# Side-chain swaps in a minibinder against a PepSY domain-containing protein

The target is a PepSY domain-containing protein from Pseudomonadota.

Target sequence: MVLACVIGWAPPGHADGGGDQRRAREAVLAGEIRPLGEILQRVQPQLGGEVIATELEREHGRWVYEFKVLRPDGRLVEWYVDARDGSVLKTEVKKGKR

Starting binder sequence: SLSPRFRSAMNRAMRAEIRLIRFAAQKVPADSPEVVEAMREMEEAVRAMQRAAGSKKEKREAKKQQKGLNAMQLWWDQKLREKAAQ

All structures and binding outcomes here are computed predictions, untested by experiment.

## Helix 1 at the target's strand

Predicted affinity for the Ile21Met design goes down relative to the starting binder, which stays the template, meaning the best design so far and the base for new swaps. Ile21, on binder helix 1, rests against target Val51, Ala53 and Thr54. With methionine, no reliable binding position emerges. Both residues are hydrophobic, so this strand may prefer the compact, branched shape of isoleucine to a longer, more flexible chain.

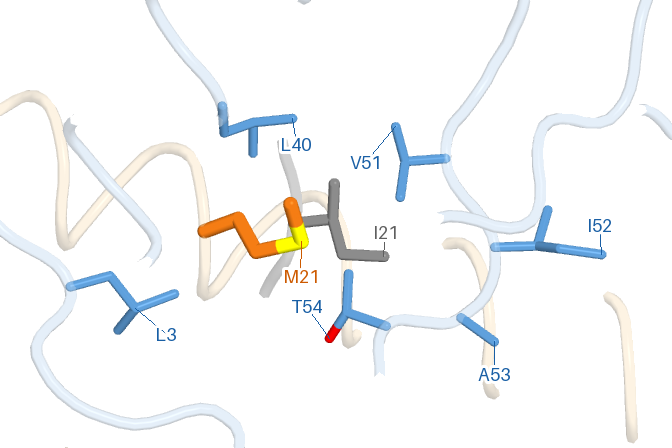
Ile21Met near target Leu40 and Val51 to Thr54, with the old side chain in gray, the new one in orange and target residues in blue. In every panel, a dashed line is a polar contact in that particular model; a bond that most other predictions lack is treated as absent in the text.

## Helix 3 across the target's strand and helices

Swap in Lys67Asp + Asn70Met and the binder is predicted to end up weaker. In the template, Lys67 lies along target Glu55 and forms a salt bridge with Glu57, while binder Asn70 hydrogen-bonds to target Gln21. Aspartate would bring negative charge to an acidic patch, and methionine lacks asparagine's polar amide. The new complex is uncertain, and either swap could account for the loss.

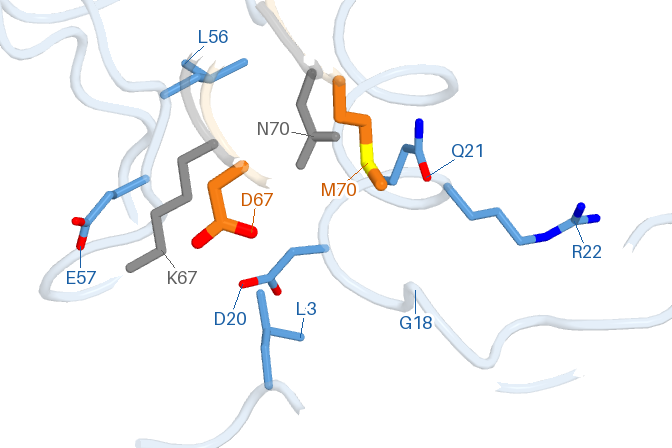
Lys67Asp + Asn70Met overlaid on the template's pose, near target Gln21, Leu56 and Glu57.

The binder bearing Lys64Val underperforms the template in predicted binding. Binder Lys64 leans against target Glu55, whereas the valine design cannot be placed with confidence. Valine is short, uncharged and less favorable in a helix, so lost reach, lost attraction or a less stable helix could each contribute.

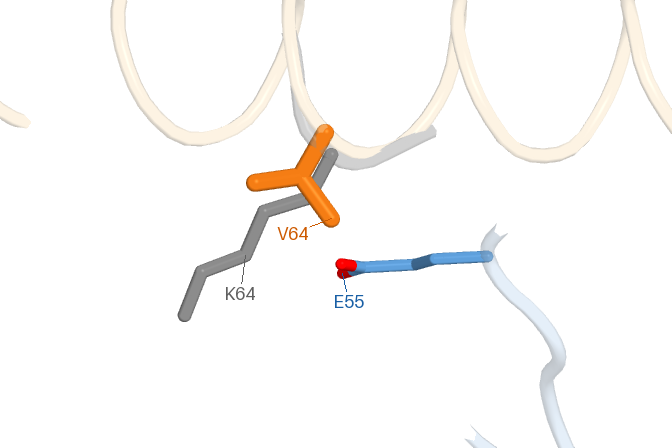
Lys64Val overlaid on the template's pose, beside target Glu55.

Computed affinity for the Lys64Ile + Leu74Asn design drops. Besides removing the lysine next to target Glu55, this pair replaces a leucine nestled against Ala24, Arg25 and Val28 of a target helix. Polar asparagine is probably a poor match for that surface. The new contacts are unresolved, however, and since a swap at binder position 64 already hurts alone, the cost of Leu74Asn is unknown.

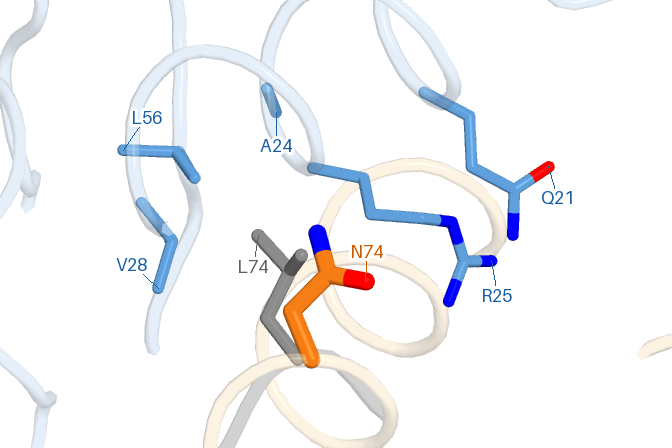
Leu74Asn overlaid on the template's pose, facing target Ala24, Arg25 and Val28.

With Trp75Ile swapped in, the binder comes out weaker in the prediction. The broad ring of binder Trp75 covers target Pro35, Leu36 and Gly37, where a loop runs into a helix. The isoleucine design finds no dependable fit, which suggests that a smaller hydrophobic side chain cannot cover the same surface.

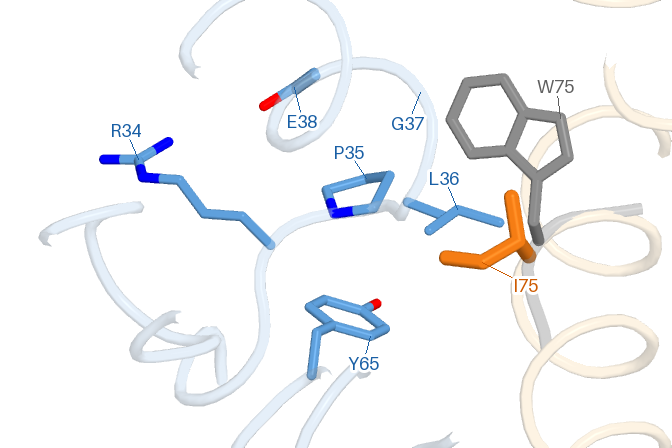
Trp75Ile overlaid on the template's pose, by target Pro35, Leu36 and Gly37.

The design carrying Ala71Tyr is predicted to bind less well than the template. Binder Ala71 only grazes target Thr54 and Leu56, leaving what looks like a little spare room. A tyrosine ring may be too large for that space, although the resulting complex is too uncertain to show a clash.

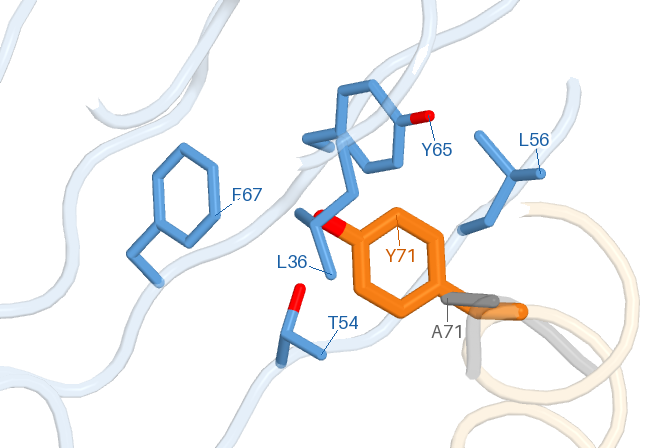
Ala71Tyr overlaid on the template's pose, among target Leu36, Thr54, Leu56 and Tyr65.

## Helix 1, its adjoining loop and outlying positions

Modelled affinity for the Arg22Tyr + Lys64Arg design falls. Binder Arg22 makes a salt bridge with target Glu50, which neutral tyrosine cannot keep, while arginine at binder position 64 preserves the positive charge beside target Glu55. The lost bridge is a plausible cause, but the swaps are not tested separately and their new contacts cannot be trusted.

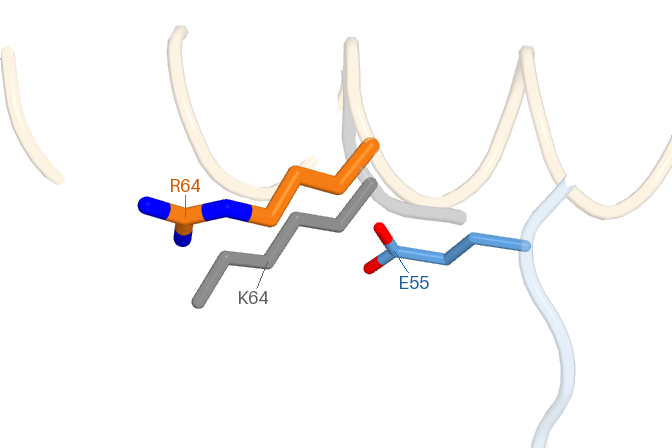
Lys64Arg overlaid on the template's pose, beside target Glu55.

Swap in Lys27Met and the result is a stronger predicted binder. This position lies in the loop after binder helix 1, and both lysine and methionine merely brush target Gln41, so the contacts do not explain the gain. An uncharged side chain may be easier to accommodate at the interface rim. Lys27Met is carried forward in the new template.

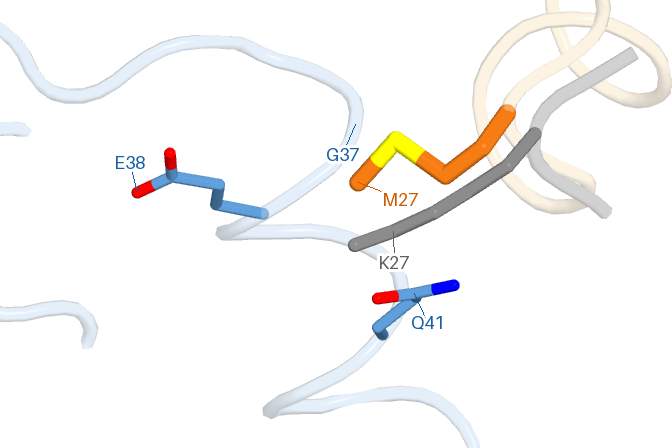
Lys27Met near target Gly37, Glu38 and Gln41.

The binder bearing Gln26Arg performs like the template in predicted binding. At this position near the end of binder helix 1, neither glutamine nor arginine keeps a consistent contact with the target. The added charge apparently has no partner, and the swap is not kept.

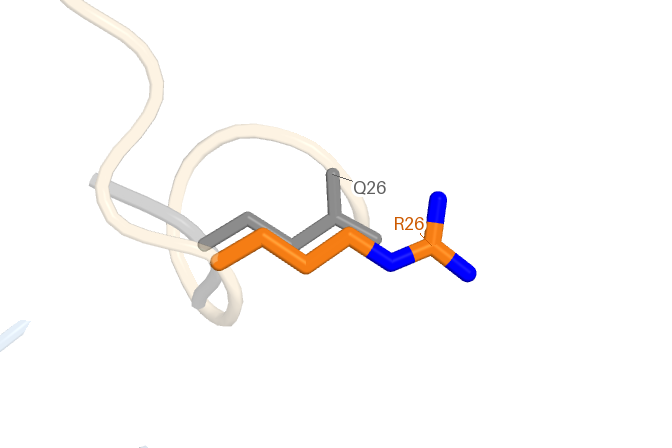
Gln26Arg, with no target residue close enough to draw.

Predicted affinity for the Ile21Phe + Ala25Gly design goes down sharply. In the current template, Ile21 sits against target Val51, Ile52 and Ala53, and binder Ala25 just reaches target Gln44. The swaps leave no credible bound arrangement. Phenylalanine may fit the strand poorly, as methionine seems to, and flexible glycine may loosen helix 1, but their shares cannot be separated.

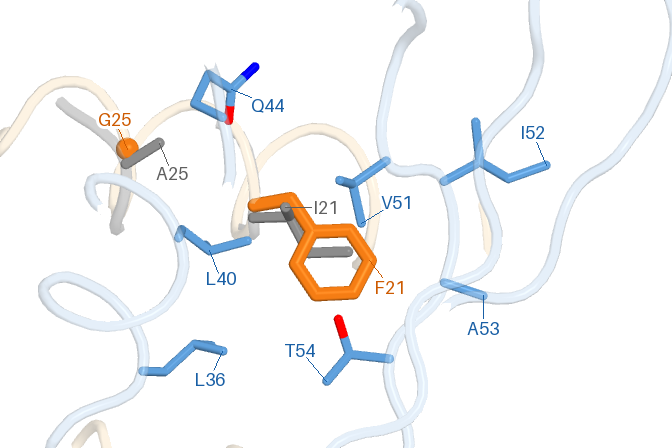
Ile21Phe + Ala25Gly overlaid on the template's pose, near target Leu40, Gln44 and Val51 to Thr54.

Introduce Ala24Gly + Gln50Val and the binder is expected to be far weaker. Binder Ala24 makes only glancing contact with target Gly37, and Gln50, on binder helix 2, has no lasting target partner. Those sparse contacts do not explain so large a loss, and the new ones are unresolved. Glycine and valine both favor helices less than the residues they replace, so the damage may be to the binder's own fold.

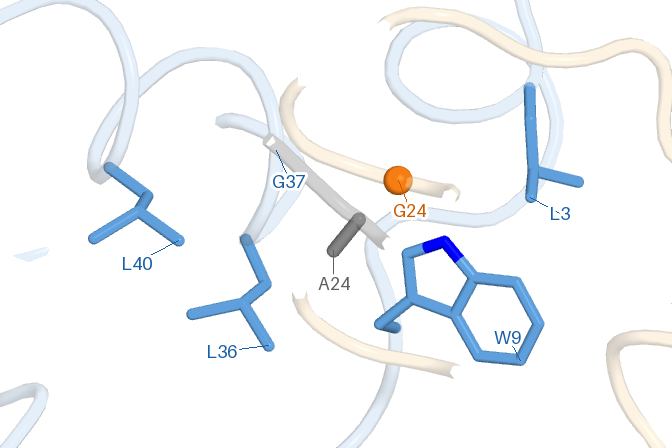
Binder Ala24Gly near target Leu36, Gly37 and Leu40.

The design with Ala25Asn falls short of the template in computed binding. Where the binder's alanine only skims target Gln44, asparagine hydrogen-bonds to it and also presses against target Leu40. Added contacts therefore do not guarantee a gain. Partly burying a polar amide may cost more than the bond returns, or the helix may miss alanine, a better helix former than either asparagine or glycine.

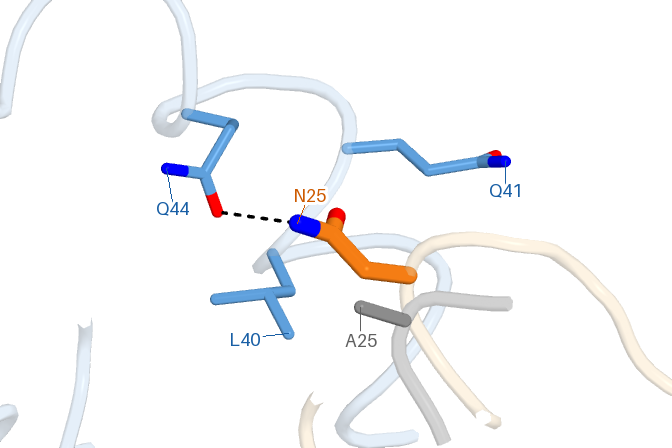
Ala25Asn beside target Leu40, Gln41 and Gln44.

## The face and edges of helix 3

Expected affinity for the Gln78Tyr design declines. Binder Gln78 lightly touches target Val28, whereas tyrosine lies against target Pro35 and hydrogen-bonds to Glu38. The binder also shifts on the target, so these local contacts may come at the expense of the overall fit.

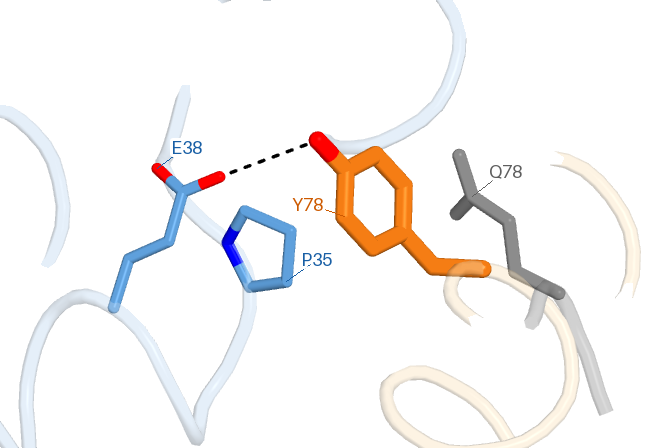
Gln78Tyr near target Pro35 and Glu38, with the template overlaid on the new pose.

Swap in Met72Thr and predicted binding ends up weaker. Binder Met72 reaches across to target Leu36 and Thr54, and the shorter, polar threonine scarcely meets either. Elsewhere, binder Lys64 now sits close to the like charge of target Lys68. Lost hydrophobic packing is the simplest reading, with repulsion perhaps adding to it.

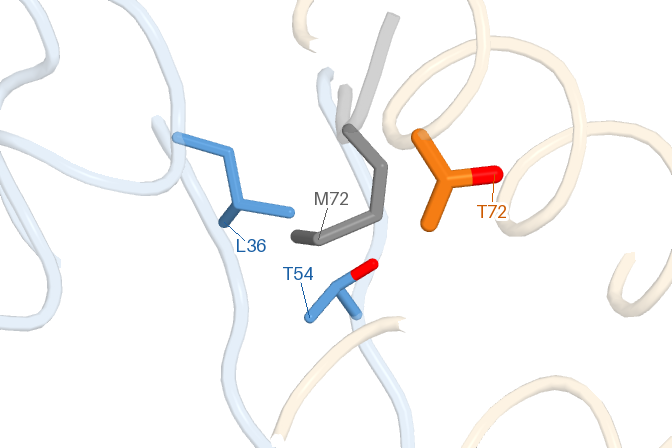
Met72Thr beside target Leu36 and Thr54.

The binder bearing Ala71Val + Asp77Glu outperforms the template by a wide margin in predicted binding. Where alanine hardly reaches the target strand, Val71 fits against its Thr54, Glu55 and Leu56. Binder Asp77 has no steady partner, but glutamate, one carbon longer, forms a salt bridge with target Arg25. Binder Asn70 also gains a backbone hydrogen bond with target Gln21.

Valine plausibly fills a space too small for tyrosine, while glutamate seems to supply the reach that aspartate lacks. Neither is tested alone, so the credit belongs to the pair. Both join Lys27Met in the template.

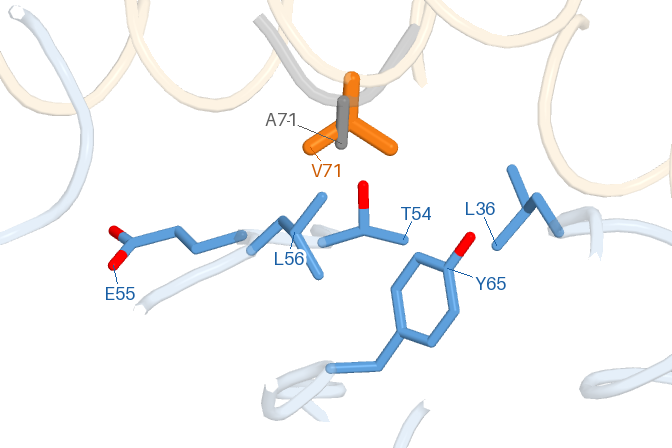
Ala71Val among target Leu36, Thr54, Glu55, Leu56 and Tyr65.

Predicted affinity for the Lys67Glu + Gln73Tyr design stays about the same. Binder position 67 still touches target Glu55, but trades its salt bridge with target Glu57 for a negative charge near both glutamates. Binder position 73 goes from a faint contact with target Gln21 to packing against target Val6.

The binder also moves. Its Met72 gains contact with target Leu36 and its Gln78 with target Val28 and Pro35, while its Ile21 loses target Leu40 and its Trp75 loses target Pro35. Gains may offset losses, or the Lys67 bridge may matter little. Neither swap is kept.

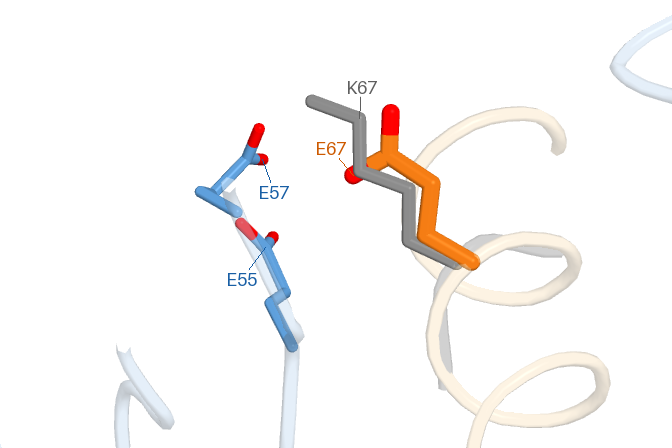
Lys67Glu near target Glu55 and Glu57, with the template overlaid on the new pose.

## The start of helix 1

Swap in Arg5Glu and the design is predicted to bind much like the template. Neither side chain at this binder position holds a contact with the target, which probably explains why even a charge reversal makes so little difference. The template keeps Arg5.

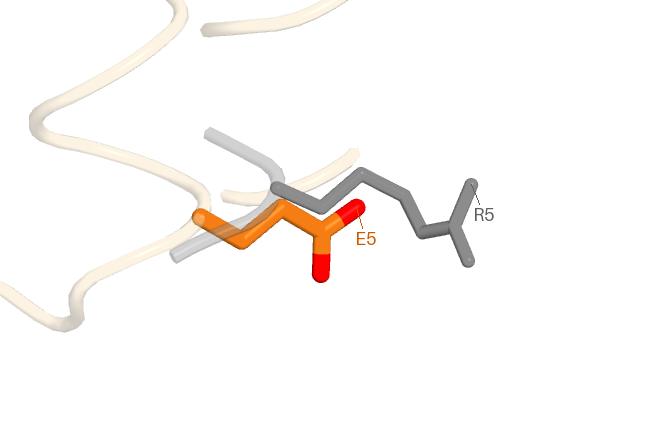
Arg5Glu, with no target residue near enough to show.

## The whole interface

The best design overall is Lys27Met + Ala71Val + Asp77Glu, with a confidently modelled interface and far better predicted binding than the starting binder.

Final binder sequence: SLSPRFRSAMNRAMRAEIRLIRFAAQMVPADSPEVVEAMREMEEAVRAMQRAAGSKKEKREAKKQQKGLNVMQLWWEQKLREKAAQ

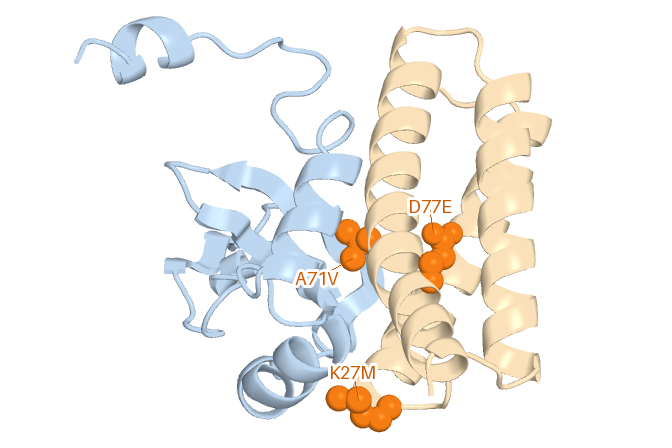
The final complex, with the target in pale blue, the binder in pale orange and the side chains of Lys27Met + Ala71Val + Asp77Glu as orange spheres.

The predictions favor two binder helices presenting closely sized hydrophobic side chains. On helix 1, Ile18 meets target Ile52, and branched Ile21 spans target Leu40 and Val51 to Thr54. Small, helix-forming alanines suit binder positions 24 and 25, against target Leu36 and Leu40. In the following loop, methionine is preferred to lysine at position 27, and in the final complex it rests on target Gly37, Glu38 and Gln41.

On helix 3, the favored set is a modest valine at 71 against target Thr54 to Leu56, a long methionine at 72 by target Thr54, leucine at 74 against the target helix bearing Val28, and a broad tryptophan at 75 over target Pro35 to Gly37.

Polar contacts surround this core. Binder Glu17 hydrogen-bonds to the backbone of target Thr54, and binder Asn70 engages target Gln21. Binder Arg22, Lys67 and Glu77 pair with target Glu50, Glu57 and Arg25, respectively, though no design isolates the worth of any one bridge. Lysine also fares better than valine at binder position 64.

The predictions argue against shrinking binder Met72 or Trp75, reshaping Ile21 or putting a large ring at 71, and, on the evidence of paired swaps only, against glycine in helix 1. New hydrogen bonds from Asn25 or Tyr78 come with a net predicted loss, and charge changes at binder positions 5 and 26 do little. What the predictions favor most is keeping the hydrophobic core and extending side chains just far enough to meet a nearby surface or opposite charge.